Q: The target is a DUF357 domain-containing protein, with this sequence: MNQRERIEKDLTMFEERLEKIDLSRASKIVFIAVAMAKQYHSDAKYYLEKKDYFTAFGCINYAHGLLDAHLKIKNKKEKKKKG

The starting design is a 65-residue minibinder: QPESEQERVLRDIAREARDFIRLILEDAGELDDPVVQFLLSSMDRAIEQGDFEEFFRLFRELASQ

Computed backbone of the complex, before any changes:
């Protein structure tokens, strides 16, 4: 699998992950993180078309990392019960 | 000496990612963890060295489970 194919797979995987995210109860910060992730996914496609595979790689990994991080934001809201 | 446009864009993206994950970790009360501090320092070194593949590998590790 070459660099382009690897990035294209990551782009498709991002779209699949995004569709599974339940935003109905999302906090403002979760909306911001997801919005940023979508922008960097778009940027990754732009750089892939320009054959800038290194920049595309950075963009798509940041996008995936933002989706990973939204879980930390949601888990923070799940504070343990006192007492 | 001169930074390429590609390196400039990647460095800006990496710095934004680093700042964002630090805010999340601070809010989660994890910023004082020595392992977290080591990973953040390693990410800063990766930015300085222009090793953006290593940077995003560390970022993904810190952001995930």
């Amino acid at each position: 699998m070459n660099q382009r194919e690897r990035i294209e797979k990551d782009l498709t995987m991002f779209e699949e992950r995004l569709e599974k995210i339940d935003l109905s109860r999302a906090s403002k910060i979760v909306f911001i993180a997801v919005a940023m992730a979508k922008q960097y996914h778009s940027d990754a496609k732009y750089y892939l078309e320009k054959k800038d595979y290194f920049t595309a790689f950075g963009c798509i990994n940041y996008a995936h990392g933002l989706l990973d991080a939204h879980l930390k934001i949601k888990n923070k809201k799940e504070k343990k019960k006192k007492g | 000496q001169p930074e390429s446009e590609q390196e400039r864009v990647l460095r800006d993206i990496a710095r934004e990612a680093r700042d964002f994950i630090r805010l999340i970790l601070e809010d989660a009360g994890e910023l004082d963890d020595p392992v977290v501090q080591f990973l953040l320092s390693s990410m800063d070194r990766a930015i300085e060295q222009g090793d953006f593949e290593e940077f995003f590998r560390l970022f993904r590790e810190l952001a995930s489970q």

A: All structures and binding outcomes here are computed predictions, not measurements.

Q: The first mutation is E53V. Glu53, in the binder's third helix, lies against the target's Phe57. What does valine do?

A: It is predicted to be harmful, and the starting design remains the incumbent. The variant has no reliable placement on the target, so its contacts can't be read. Valine may be too short to replace glutamate's stalk beside the ring.

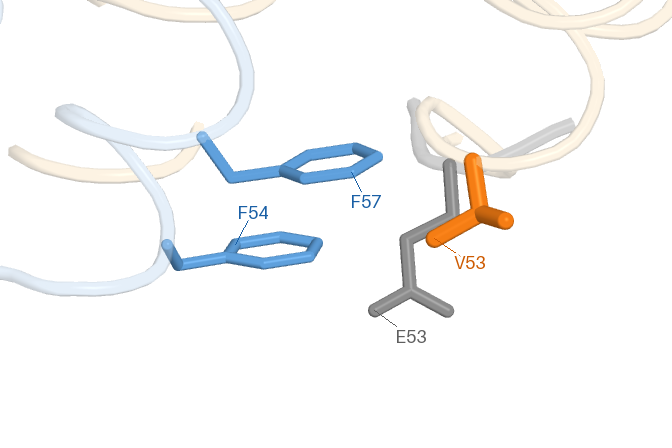
E53V beside the target's Phe54 and Phe57, with the old side chain gray, the new one orange and target residues blue. The close-ups each come from a single predicted structure, whose polar contacts are dashed; some don't hold up in repeat predictions, and the text doesn't count them.

Q: In the binder's first helix, Gln6 touches the target's loop residue Asp52. How does Q6L fare?

A: It ranks lower, with an uncertain binding mode. Leucine cannot hydrogen-bond through its side chain, which probably makes it a poorer neighbour for a carboxylate.

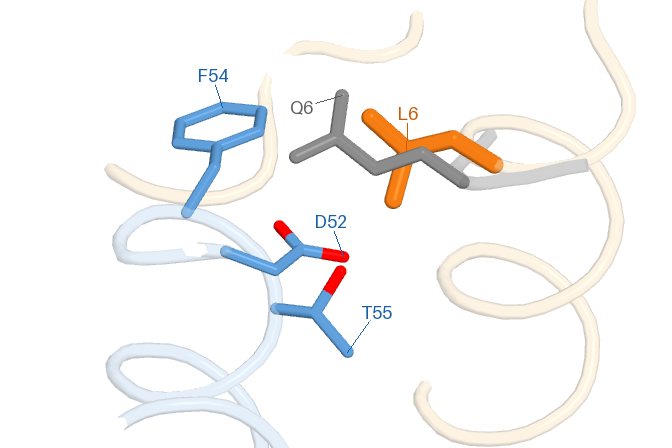
Q6L laid onto the earlier design's pose, near the target's Asp52, Phe54 and Thr55.

Q: What about E53D, which keeps the binder's negative charge next to the target's Phe57?

A: The predicted effect is negative, and no dependable complex emerges. Charge alone evidently isn't enough. Aspartate, like valine, is shorter than glutamate and less suited to a helix, and either could matter.

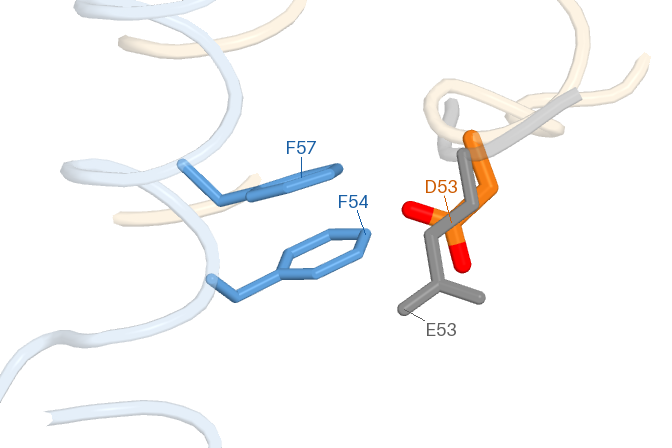
E53D with the target's Phe54 and Phe57.

Q: The binder's Phe59, in the third helix, rests on the target's Tyr62 and Gly65. What happens with F59L?

A: It comes out behind in the prediction, with its position on the target unresolved. Glycine leaves an open patch on a helix, and a flat ring may cover that better than leucine does.

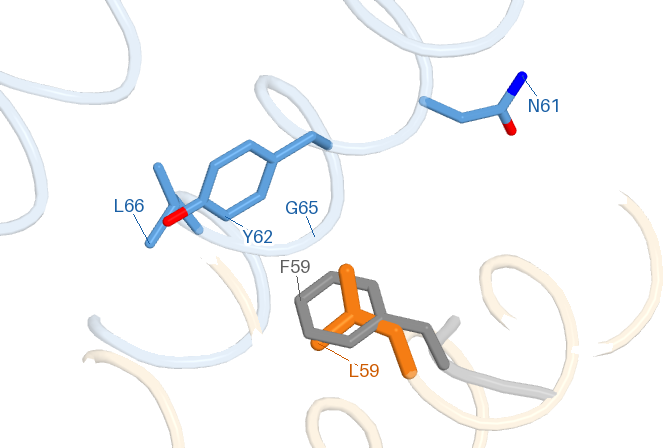
F59L among the target's Asn61, Tyr62, Gly65 and Leu66.

Q: Next is Q6I/R60Q. The binder's Gln6 touches the target's Asp52. Its Arg60 forms a salt bridge with Asp68, hydrogen-bonds to Asn61 and contacts His64, but sits near the target's like-charged Arg17.

A: The pair ranks lower and gives no trustworthy pose. Losing a polar partner for Asp52 or the salt bridge could outweigh any relief from repulsion, but the two effects can't be separated.

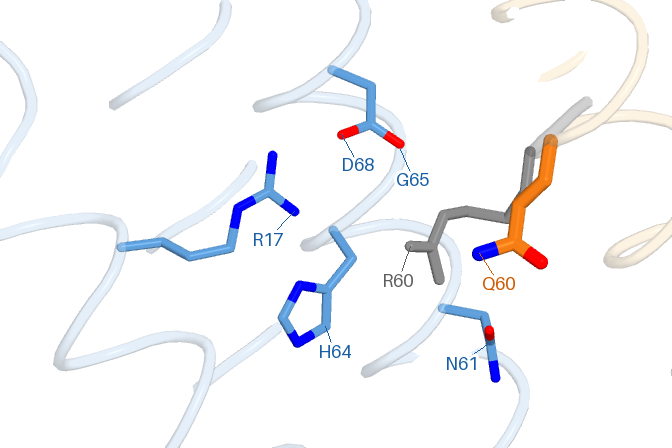
R60Q laid onto the earlier design's pose, near the target's Arg17, Asn61, His64 and Asp68.

Q: Ser64, at the end of the binder's third helix, touches the target's Asp68. How does S64F do?

A: It is predicted to be harmful, and the docking is uncertain. A bulky nonpolar ring plausibly crowds an acidic group that prefers water or a polar partner.

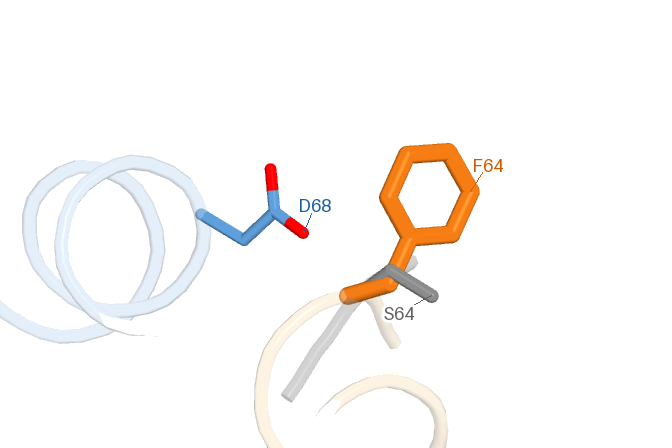
S64F next to the target's Asp68.

Q: L10Y/E53F puts rings where the binder's Leu10 meets the target's Phe54 and its Glu53 meets Phe57. What is the result?

A: This design falls behind in the prediction, without a credible binding mode. There may be too little room for the added bulk, though neither mutation can be singled out.

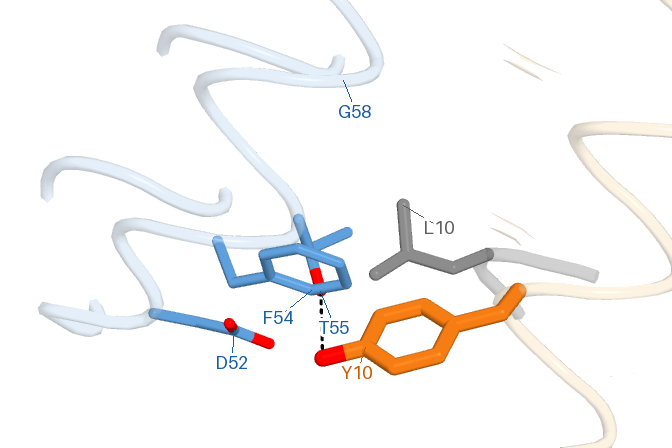
L10Y with the target's Asp52, Phe54, Thr55 and Gly58.

Q: And F59I, at the binder position facing the target's Tyr62 and Gly65?

A: The predicted effect is negative, and the pose is unresolved. With leucine also ranking lower, this site seems to need phenylalanine's size or flatness as well as its hydrophobicity.

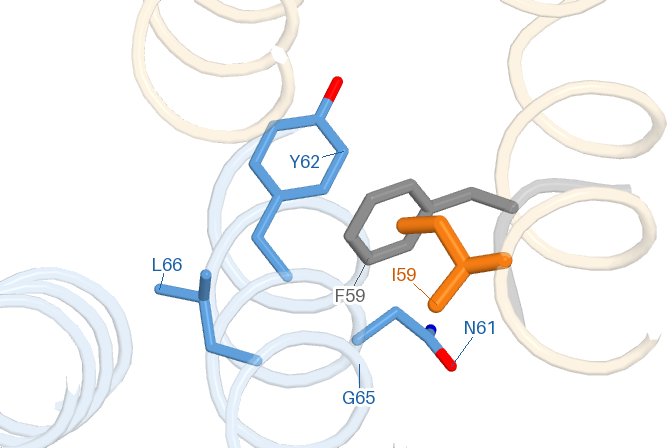
F59I among the target's Asn61, Tyr62, Gly65 and Leu66.

Q: Val9, in the binder's first helix, only grazes the target's Tyr47 and Thr55. What does V9R do?

A: It is predicted to be helpful, and this design becomes the incumbent. Arg9 lies against Tyr47 and Thr55, hydrogen-bonds to Thr55 and forms a salt bridge with the target's Asp52. Its length and positive tip probably let it use partners that valine could not.

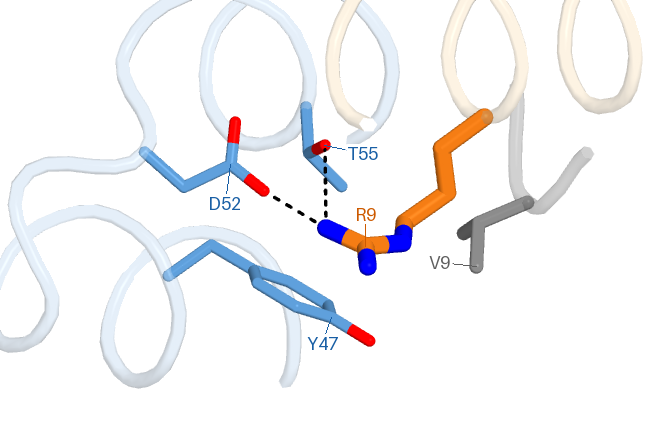
V9R with the target's Tyr47, Asp52 and Thr55.

Q: F20M/D27E changes the same helix. In the incumbent, Phe20 contacts the target's Met36 and Leu66, while Asp27 has no consistent partner. How does it compare?

A: It comes out far ahead in the prediction, and both mutations are carried forward. Met20 keeps the Met36 contact. Glu27 reaches the target's Ile29 and Ile73 and makes a hydrogen bond involving backbone with Lys76. The binder's Ile24 also gains Ala69, and Ala28 and Glu30 meet Lys72, while Ile13 loses Tyr62. A flexible methionine and a longer acid may let this end of the helix settle closer, but the credit belongs to the pair.

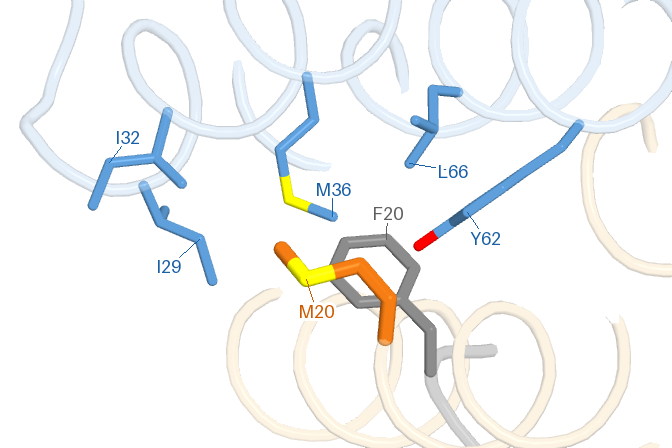
F20M with the target's Ile29, Ile32, Met36, Tyr62 and Leu66.

Q: Now I24M/A63H. The binder's Ile24 sits against the target's Ile29, Ala69 and Ile73, and its Ala63 against Gly65 and Ala69.

A: It ranks far lower. Met24 keeps Ala69 but trades the isoleucines for Ala33 and His70, and His63 adds contacts with Asp68 and Lys72. Farther along the binder, Ile13 gains partners, but Gln6 loses Asp52, Arg9 loses its packing against Thr55, and Glu16 loses a hydrogen bond to Tyr40. One or both replacements may shift the binder out of its close fit.

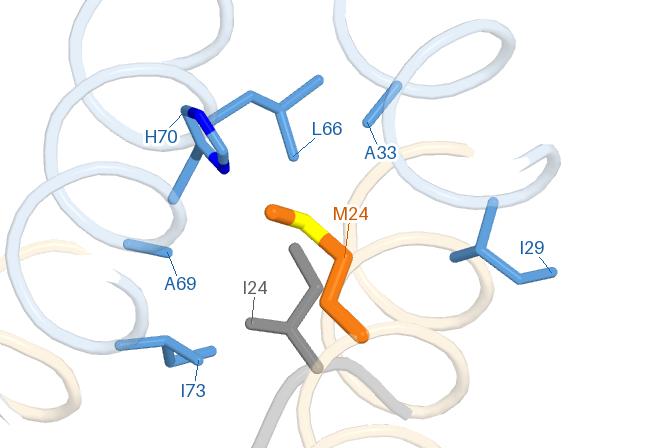
I24M with the target's Ile29, Ala33, Ala69, His70 and Ile73.

Q: Phe56, in the binder's third helix, touches the target's Phe57, Gly58, Asn61 and Tyr62. What does F56Y change?

A: It is predicted to be harmless but no better, so the incumbent stays. Tyr56 picks up Phe54 and gives up Asn61. The binder's Ile13 gains Tyr40, Cys59 and Tyr62, while Gln6, Arg9 and Glu16 each lose an interaction. The added hydroxyl appears to offer little.

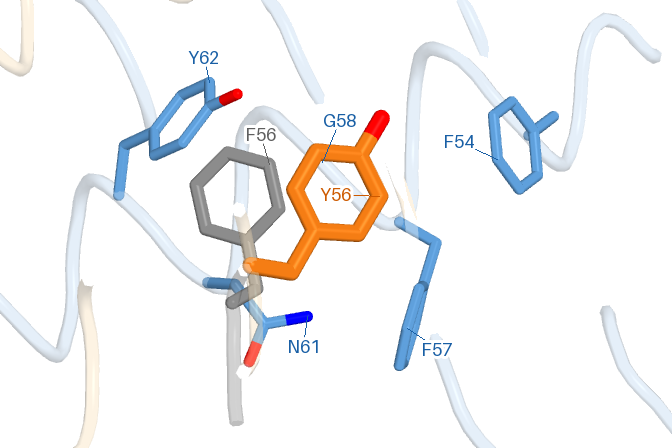
F56Y with the target's Phe54, Phe57, Gly58, Asn61 and Tyr62.

Q: And F56I, replacing that same ring with a branched side chain?

A: The predicted effect is positive, making this the incumbent. Ile56 keeps phenylalanine's partners and adds the target's Phe54. The binder's Ile13 gains Tyr40, Cys59 and Tyr62, while Gln6 loses its packing against Asp52 and Glu16 loosens from Met36 and Tyr40. Tyrosine brought similar shifts without a benefit, so the likelier reason is that a compact side chain fits better over Gly58.

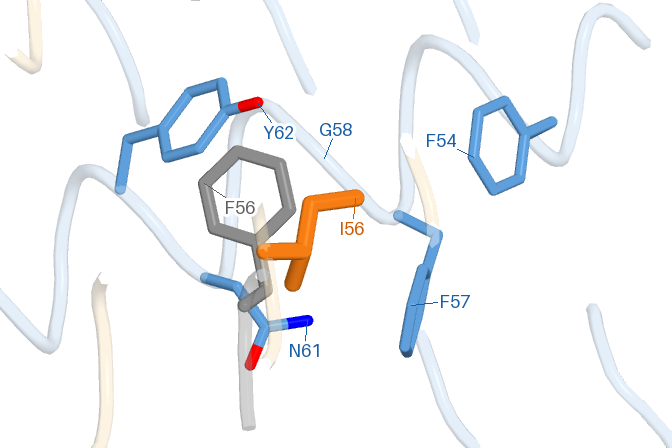
F56I with the target's Phe54, Phe57, Gly58, Asn61 and Tyr62.

Q: The binder's Leu10 now contacts the target's Phe54 and Thr55. What about L10A?

A: It ranks about level, and leucine stays. Ala10 just brushes Phe54, and the binder's Glu53 and Ile56 lose that ring too. These contacts seem to contribute little to predicted binding.

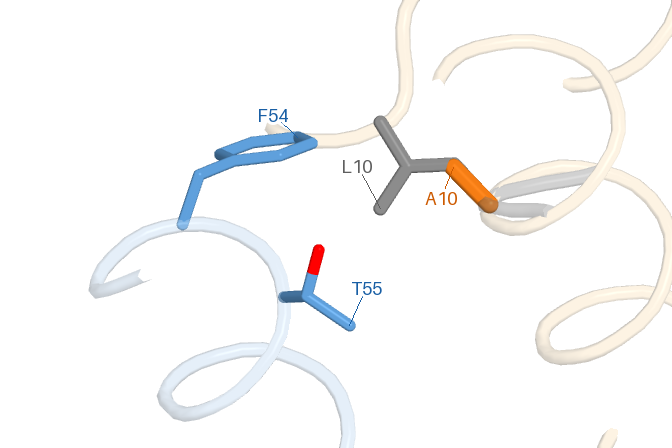
L10A with the target's Phe54 and Thr55.

Q: The binder's Ile56 touches the target's Phe54, Phe57, Gly58, Asn61 and Tyr62. How does I56T fare?

A: The predicted effect is neutral, and isoleucine is kept. Thr56 retains only Asn61 and Tyr62, but hydrogen-bonds to the tyrosine, which may offset the lost packing. Both residues branch near the backbone, so compact shape may matter more here than hydrophobicity.

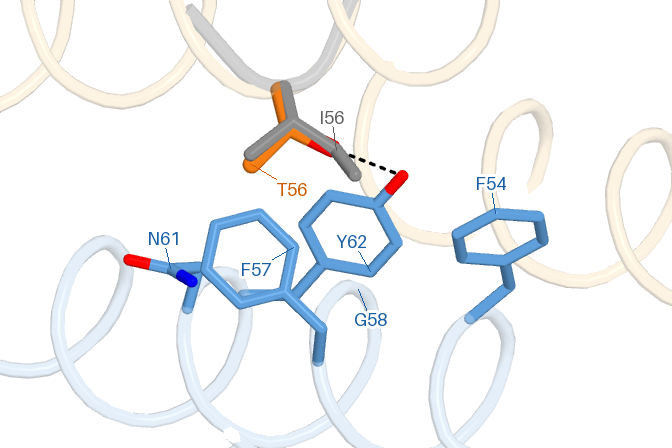
I56T with the target's Phe54, Phe57, Gly58, Asn61 and Tyr62.

Q: Glu16, in the binder's first helix, makes only glancing contact with the target's Met36 and Tyr40. What does E16D do?

A: It is predicted to be harmless, with no gain, so the incumbent stands. Asp16 is just as loosely engaged, which probably explains why the shortening goes unnoticed.

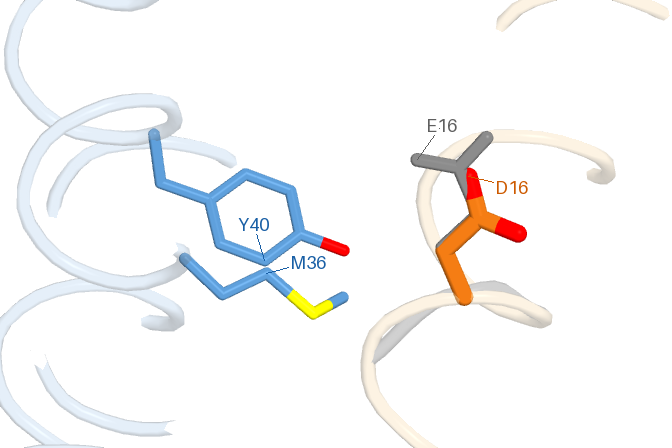
E16D with the target's Met36 and Tyr40.

Q: In the incumbent, Phe59 lies against the target's Tyr62, Gly65 and Leu66. What happens with F59Q?

A: It comes out far behind in the prediction. Gln59 exchanges that packing for a hydrogen bond to the backbone of Asn61. The binder's first helix also rearranges: Gln6 and Leu10 find new partners, Ile13 loses its hydrogen bond to Tyr40 and its Cys59 contact, and Ala17 loses its packing against Tyr40. As with leucine and isoleucine, removing the ring seems to take away an anchor.

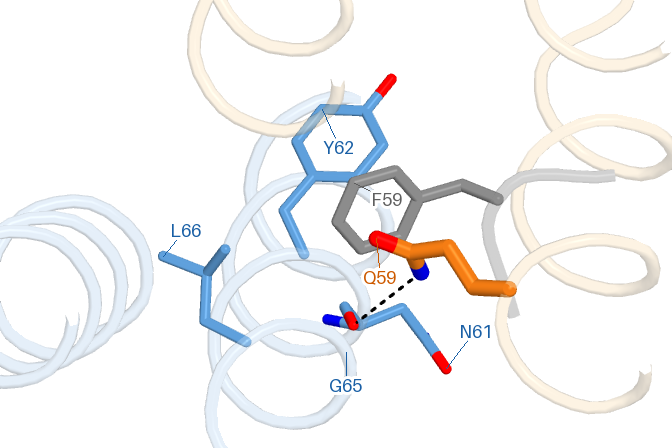
F59Q among the target's Asn61, Tyr62, Gly65 and Leu66.

Q: Which design is best overall?

A: The one carrying V9R/F20M/D27E/F56I, which ranks far above the start and has a confidently predicted interface. Its sequence is: QPESEQERRLRDIAREARDMIRLILEEAGELDDPVVQFLLSSMDRAIEQGDFEEFIRLFRELASQ

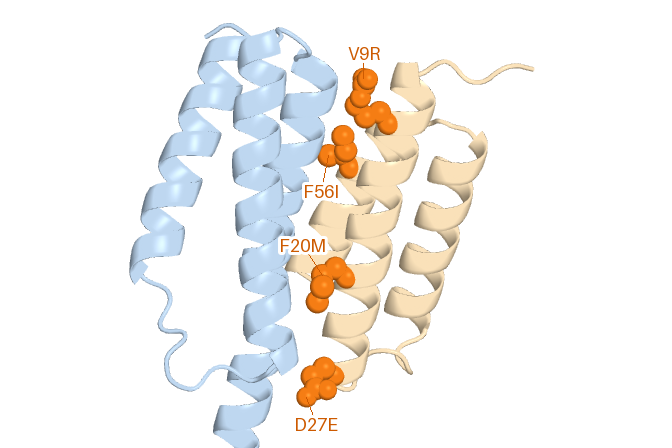
The whole final complex, with the target pale blue, the binder pale orange and side chains that differ from the start as orange spheres.

Q: What does this target want from a binder?

A: The predictions favor a largely nonpolar face built from the binder's first and third helices. Phenylalanine at 59 covers the target's Tyr62, Gly65 and Leu66, and a compact isoleucine or threonine at 56 sits beside Asn61 and Tyr62. Along the first helix, Ile13 and Ala17 meet Tyr40 and Tyr62, while Met20, Ile24 and Glu27 cover the patch around Ile29, Ala33, Met36 and Ile73. Met20 and Glu27 are supported only as a pair.

Around the edges, the predictions favor arginine at binder position 9, near the target's Tyr47, glutamine at 6, facing Asp52, and glutamate at 53. The best design also keeps salt bridges from its Arg60 to Asp68 and its Glu30 to Lys72. Position 10 tolerates alanine, and 16 tolerates aspartate.

They disfavor giving up the ring at 59, shortening Glu53, and putting nonpolar side chains beside the target's aspartates at binder positions 6 and 64. The combinations L10Y/E53F and I24M/A63H are also best avoided.